Interviewer: The target is a HicA family toxin from a type II toxin-antitoxin system of Pseudomonadota: MNGREFVRRARGYAKRTSQAFSFDARRGKGSHGVLYLGDRRTVVQHGELKPGTLRNMLRQLEIPKEDF

The starting antibody Fv, numbered sequentially along each chain, is: VH: QVQLVQSGSEVKKPGASVTVSCKASGYTFTLFAIHWVRQAPGQGLEWIGWILLTNGATNYGQKFEDRVSMTRETSISTAYMELRSLRSDDTAVYYCLTRDNLTPGYSAYWGQGTLVTVSS VL: DIQMTQSPSTLSASVGDRVTITCRASQTVYFLLAWYQQKPGKAPNILIYKADNLANGVPARFSGGGSGTEFTLTISGLQPDDFATYYCQQTAFGHTTFGQGTKVEIK

Backbone model:
């Protein structure tokens, strides 16, 4: 899964859970963005996400793996 | 070392407004949201809302939407909650809290509470 | 808003007892449920996050369980320090909500 697909799925999760969602493509360093889900945030890297990175992003956003 | 220190107790009359402050230390202020929660005497916890400290975006509980304002002053690491048009049933201890969602494990940090008494 | 209902409202127990508190959500909150302990005159402290994960520094006699709409907090071998009020909180939805609380009193 790449960063763009991650943002798309996270937006869908936010809608299902009635949580605030925004993505700031310019706030992260390098080619990264910052994703806000409710009161939580994670850095979204450009390109393919390694499994460990993906797991950490879901943990930080408190998104259940089974709903993602 | 994360600390949230709140302003002192307040006594107000019905119809007035109150502002409670919450000063954070021991971490980078803008990393986490600040939540506000209140507890009336002998009652449970009631969520009021949160503010994102990077951009000032807010999310208020439906009960409070028309009476609450949450702001921050990042230069002094302080969040504020204003509650307007006070009634006697707004008498409560008001807490600010933050939680670290970035570090593995889970940490939640609460202010000491601010008693707001609304009486005639 | 999601309604969170705790039971019982009050529980009398003795030191050494095993006690179980339940929390029911009006719709699925997945596993995104926290438990807090509050002692008189103090702010609450987190005990459990994500239904069954023990927060840092919390004694091993505390455990959480459940998912979806039904959750439990269990204290195995109740200690004098555990007489307090306990709250569940759902964090799955944008307007987070607390249960009404369960007071654990000495018998």

How does it sit?

Designer: Heavy-chain Ala33, His35, Trp50 and Leu52 surround target Asp39. Heavy-chain Arg99 forms salt bridges with target Asp39 and Glu62, and its loop continues toward target Arg59 and Gln60. The light chain covers the target's Thr17, Gln19 and Glu62 to Asp67 stretch. All structures and outcomes here are computed, so experiments might disagree.

Interviewer: What is the net effect of light-chain Leu32His with Phe93Asn?

Designer: A predicted loss in binding. Leu32 lies against target Glu62 and Pro64, whereas histidine hydrogen-bonds to target Gln19. Phe93 rests on target Thr17, while asparagine only grazes Ser18 to Ala20. The new polar contact may not repay the lost packing.

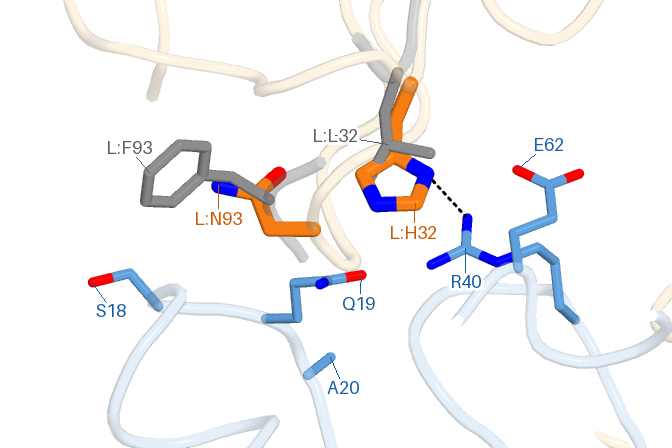
Light-chain Leu32His and Phe93Asn near target Gln19 and Glu62, with the old binder overlaid on the new pose, old side chains gray, new ones orange and target residues blue. In every panel, a dashed line is a polar contact in that particular model; the discussion ignores those that don't recur across predictions.

Interviewer: Do heavy-chain Asn101Glu and light-chain Tyr30His weaken binding?

Designer: Yes, in the prediction. Asn101 touches target Arg40 and hydrogen-bonds to the Arg41 and Gln60 backbone. Glutamate loses this and brings negative charge near target Asp39 and Glu62. His30 keeps the tyrosine's contacts and adds a hydrogen bond to target Asp67, so repulsion seems the likelier cause.

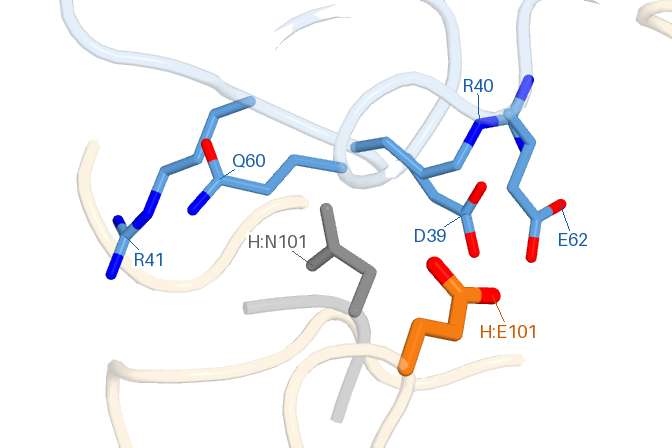
Heavy-chain Asn101Glu among target Asp39, Arg40 and Glu62.

Interviewer: Summarise the consequence of heavy-chain Arg99Leu with Leu102Gly.

Designer: Greatly reduced predicted binding, with no reliable placement on the target. Leucine cannot replace Arg99's salt bridges, and glycine removes the side chain lying against target Arg41 and Gln60 while probably loosening the loop. Either could matter.

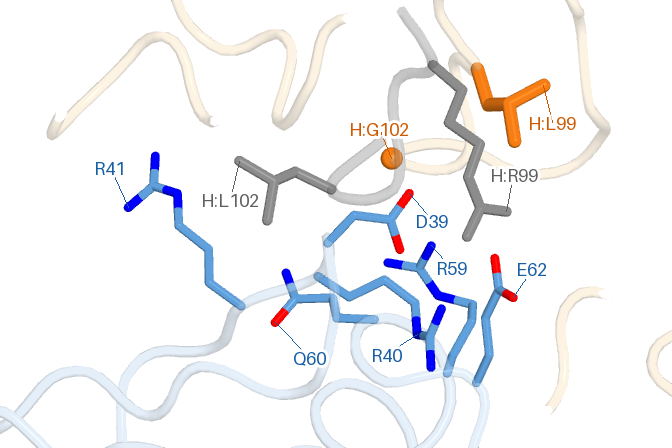
Heavy-chain Arg99Leu and Leu102Gly with target Asp39, Arg41, Gln60 and Glu62.

Interviewer: Are light-chain Gly94Asp and Thr96Trp a help, a hindrance or neither?

Designer: A predicted help, so this mutant becomes the parent sequence. Gly94's backbone bond to target Thr17 gives way to aspartate resting on Gln19 and hydrogen-bonding to the Ala20 backbone. Trp96 just reaches target Asp39, where threonine had no lasting contact, though heavy-chain Trp50 loses touch with that residue. The larger side chains may fill this edge better.

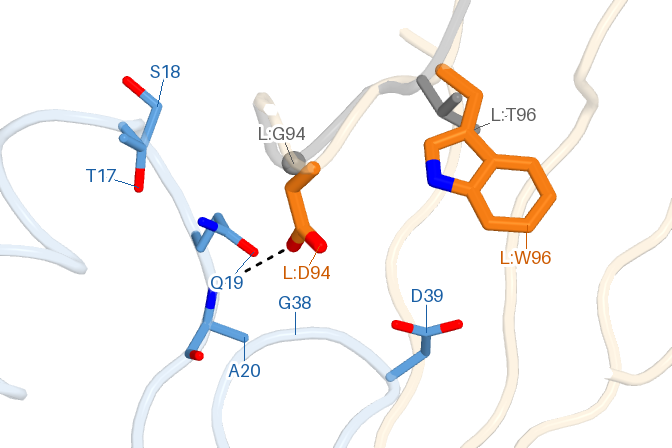
Light-chain Gly94Asp and Thr96Trp beside target Gln19, Ala20 and Asp39.

Interviewer: True or false: with heavy-chain Leu52Gln and light-chain Phe31Tyr, binding falls below the parent sequence's.

Designer: False; it is predicted to improve, and both swaps carry forward. Leu52 simply leans on target Asp39. Glutamine lies against target Tyr36 and hydrogen-bonds to the Gly38 and Asp39 backbone, which plausibly suits its amide. Tyr31 stays on target Pro64, and heavy-chain Leu102 gains a backbone bond to target Gln60. Neither swap is tested alone.

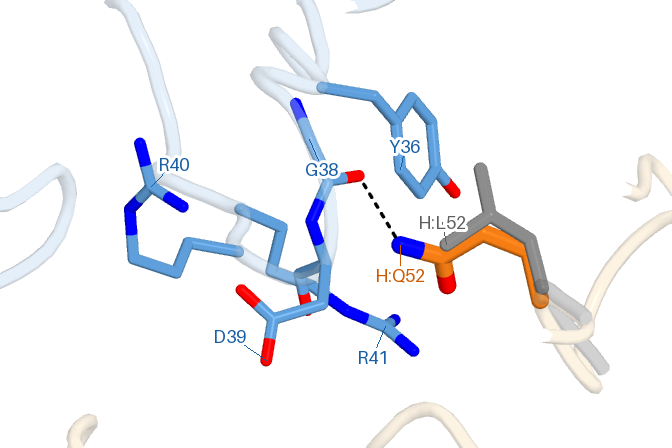
Heavy-chain Leu52Gln beside target Tyr36, Gly38 and Asp39.

Interviewer: Does the antibody bind better with heavy-chain Leu31Arg and Phe32Tyr?

Designer: No, worse, as modelled. Position 31 keeps its backbone bond to target Arg41, and neither ring at 32 makes steady contact. The contacts leave the loss unexplained, although arginine near another arginine could be unfavorable.

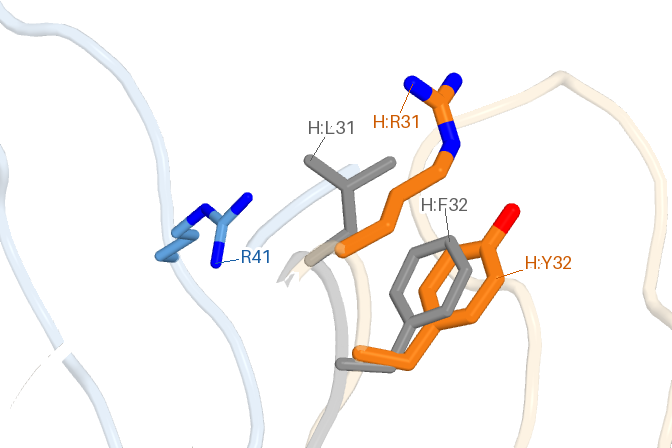
Heavy-chain Leu31Arg and Phe32Tyr near target Arg41.

Interviewer: What is the net effect of light-chain Tyr30Pro with Ala92Lys?

Designer: Essentially none is predicted, and the parent sequence stays. Proline gives up Tyr30's packing against target Pro64 and Asp67 and its hydrogen bond to Asp67. Lys92 retains the backbone bond to target Gln19. Light-chain Leu32 and Lys50 also leave target Glu62, so the contacts don't explain the tie.

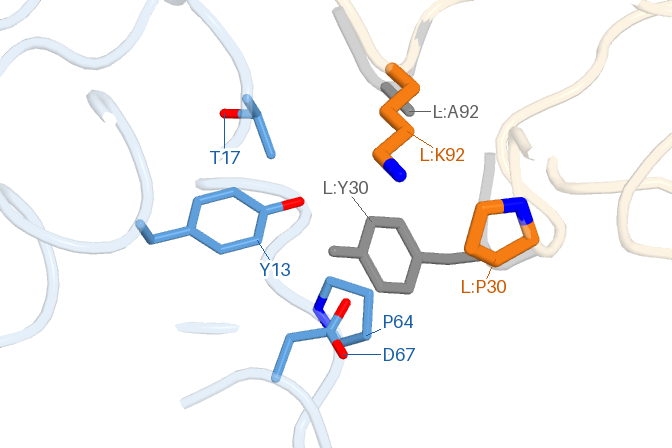
Light-chain Tyr30Pro and Ala92Lys with target Thr17, Pro64 and Asp67.

Interviewer: Do light-chain Tyr31Ser and Leu32Asp weaken binding?

Designer: Yes, sharply, the prediction says. Serine loses the ring's contact with target Pro64, and aspartate replaces leucine's packing against target Glu62 with a like charge. Neighboring light-chain Tyr30 also loses its Pro64 contact and Asp67 bond. Repulsion and lost packing probably compound each other.

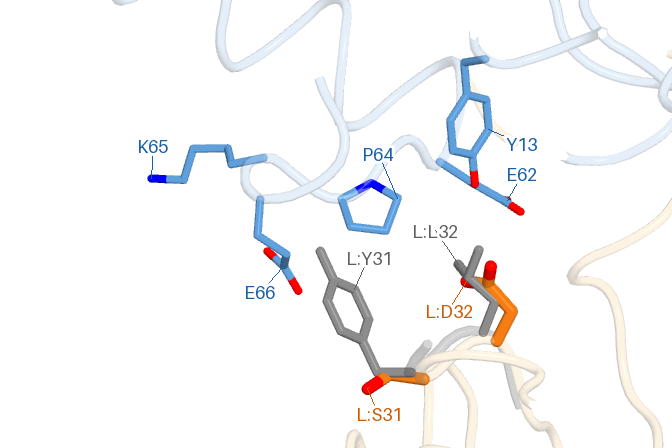
Light-chain Tyr31Ser and Leu32Asp facing target Glu62 and Pro64.

Interviewer: Summarise the consequence of heavy-chain Phe32Arg and Thr54Asp with light-chain Asp94His.

Designer: Reduced predicted binding. Thr54 only skims target Tyr36 and Arg41, while aspartate hydrogen-bonds to the former and salt-bridges the latter. Position 32 still makes no steady contact. His94 trades the target Ala20 backbone bond for one to Ser18, and heavy-chain Asn101, Leu102 and Pro104 each lose a contact. Those losses may outweigh the new bonds.

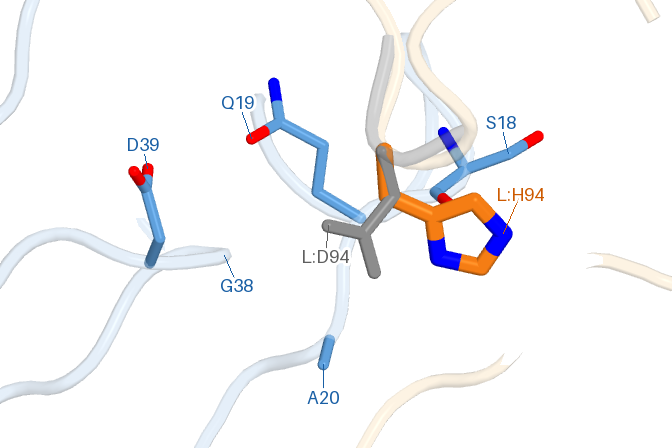
Light-chain Asp94His beside target Ser18, Gln19 and Ala20.

Interviewer: What is your verdict on heavy-chain Leu102Val with light-chain Ala92Leu?

Designer: A predicted hindrance. Valine keeps the backbone bond to target Arg59 but loses both packing and bonding with Gln60, and heavy-chain Pro104 leaves Arg59. Leu92 keeps its Gln19 bond and adds contact with target Thr17. Valine's shorter reach may be the problem.

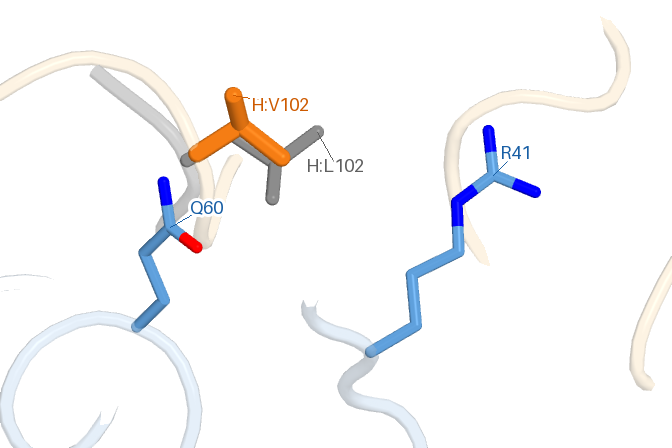
Heavy-chain Leu102Val near target Arg41 and Gln60.

Interviewer: True or false: heavy-chain Arg99Gln and Leu102Ile with light-chain Phe93Val bind less well.

Designer: True, far less well by prediction, and no dependable pose emerges. Glutamine lacks the charge to pair with target Asp39 and Glu62, isoleucine changes the shape against Gln60, and valine removes the ring on Thr17. I suspect the lost charge, but both mutants lacking Arg99 also alter Leu102.

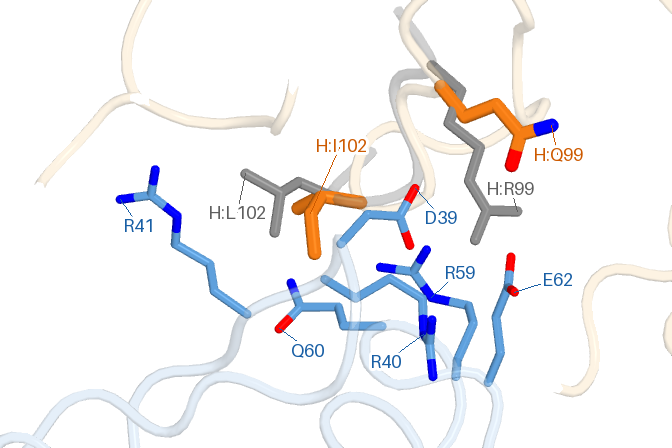
Heavy-chain Arg99Gln and Leu102Ile, overlaid on the earlier design's pose, with target Asp39, Gln60 and Glu62.

Interviewer: Is binding better with heavy-chain Thr54Ala and light-chain Trp96Ser?

Designer: No, it is expected to be worse. Alanine settles against target Tyr36, which threonine only brushes, but offers no hydroxyl. Serine loses tryptophan's faint contact with target Asp39. These small changes explain little, though the tryptophan's bulk might support the surrounding loops.

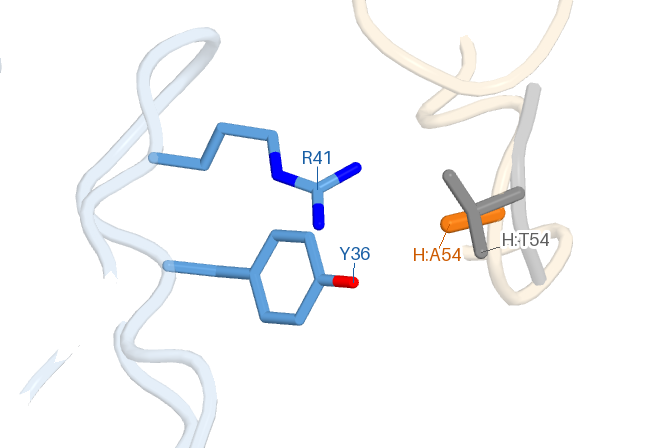
Heavy-chain Thr54Ala near target Tyr36 and Arg41.

Interviewer: What is the net effect of heavy-chain Thr54Ser, Asn101Thr and Tyr106Asn?

Designer: A predicted gain, making this the parent sequence. Serine turns a glancing contact into a hydrogen bond with target Tyr36. Thr101 rests on target Arg40 as asparagine does, and position 106 still only grazes target Glu62. The new bond may contribute, but Asp54 makes one too in a losing mutant, so the credit belongs to the set.

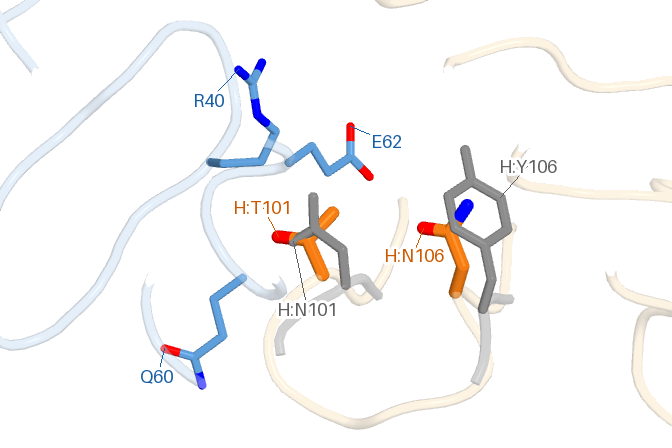
Heavy-chain Asn101Thr and Tyr106Asn near target Arg40 and Glu62.

Interviewer: Do heavy-chain Trp50Tyr and light-chain Leu32His weaken binding?

Designer: Yes, as computed. Tryptophan covers target Ala20 and Gly38; tyrosine leaves Ala20, touches Asp39 and hydrogen-bonds to the Gly38 backbone. His32 stays against target Glu62 and bonds to its backbone, while light-chain Tyr30 loses its Asp67 bond. The larger ring's coverage may be worth more than the added bonds.

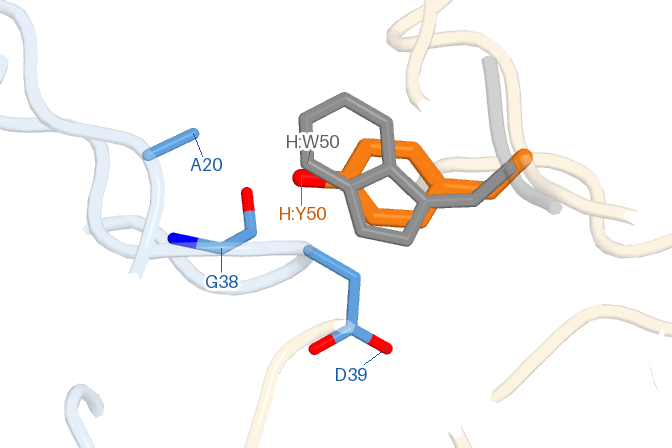
Heavy-chain Trp50Tyr beside target Ala20, Gly38 and Asp39.

Interviewer: Summarise the consequence of heavy-chain Thr30Asp with light-chain Leu32His.

Designer: Reduced binding is predicted. Both positions keep their contacts, a backbone bond to target Arg41 and packing against target Glu62, and the aspartate gains no salt bridge. The cost may lie elsewhere: heavy-chain Gln52 loses its Gly38 bond, and light-chain Tyr30 its Pro64 contact and Asp67 bond.

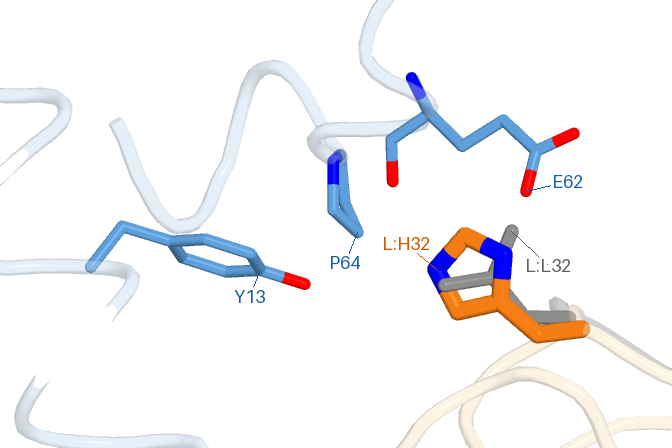
Light-chain Leu32His near target Glu62 and Pro64.

Interviewer: Are light-chain Tyr30Ser and Leu32His a help, a hindrance or neither?

Designer: Neither, really, in the prediction, so the parent sequence stays. Serine hardly reaches target Pro64 and Asp67, which tyrosine covers. Histidine adds contact with Pro64 and a bond to the Glu62 backbone, perhaps compensating. Its effect seems to depend on the accompanying swaps.

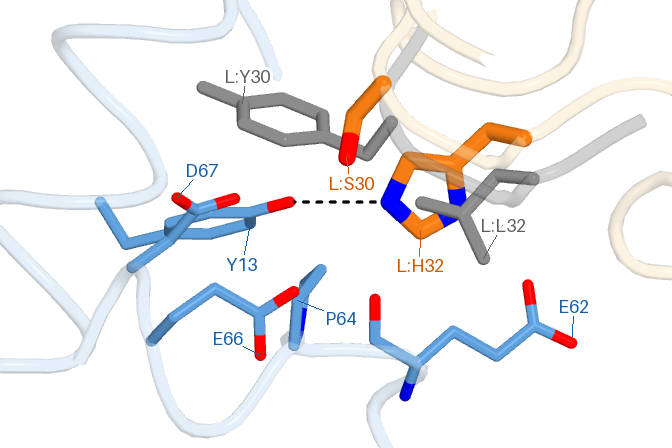
Light-chain Tyr30Ser and Leu32His beside target Glu62, Pro64 and Asp67.

Interviewer: Which design comes out best overall?

Designer: The one carrying heavy-chain Leu52Gln, Thr54Ser, Asn101Thr and Tyr106Asn with light-chain Phe31Tyr, Gly94Asp and Thr96Trp. It is predicted to bind far better than the start, with a confidently modelled interface.

Its sequence is: VH: QVQLVQSGSEVKKPGASVTVSCKASGYTFTLFAIHWVRQAPGQGLEWIGWIQLSNGATNYGQKFEDRVSMTRETSISTAYMELRSLRSDDTAVYYCLTRDTLTPGNSAYWGQGTLVTVSS VL: DIQMTQSPSTLSASVGDRVTITCRASQTVYYLLAWYQQKPGKAPNILIYKADNLANGVPARFSGGGSGTEFTLTISGLQPDDFATYYCQQTAFDHWTFGQGTKVEIK

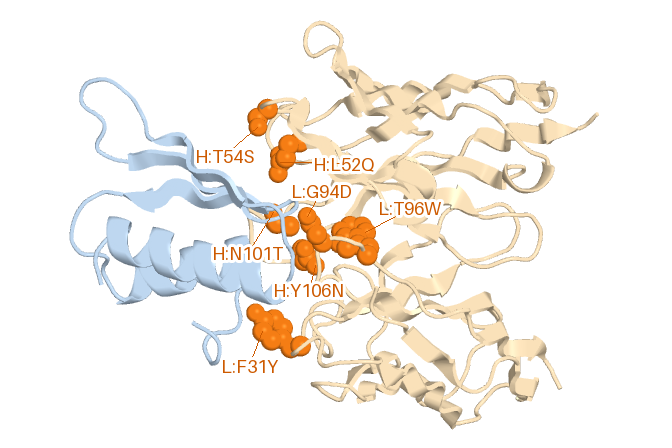
The whole final complex, with the target pale blue, the binder pale orange and side chains that differ from the start as orange spheres.

Interviewer: What does this target want from a binder?

Designer: The predictions favor a positive charge between target Asp39 and Glu62, supplied by heavy-chain Arg99, with heavy-chain His35 also bonding to Asp39. They favor heavy-chain Leu102 along target Arg41, Arg59 and Gln60, and a broad ring, heavy-chain Trp50, over target Ala20 and Gly38. Neutral polar side chains at heavy-chain 52 and 54 appear to suit target Tyr36 and the nearby backbone.

On the light chain, they favor an aromatic at 31 against target Pro64, leucine at 32 against Glu62, Phe93 on Thr17, and Asp94 by Gln19 and Ala20, paired with Trp96. Light-chain 30 looks more tolerant.

Because the swaps come in groups, each preference is an inference. The predictions argue against acids at heavy-chain 101 or light-chain 32, near the target's own acids, against replacing heavy-chain Arg99 and Leu102, and against assuming that an extra hydrogen bond repays lost packing.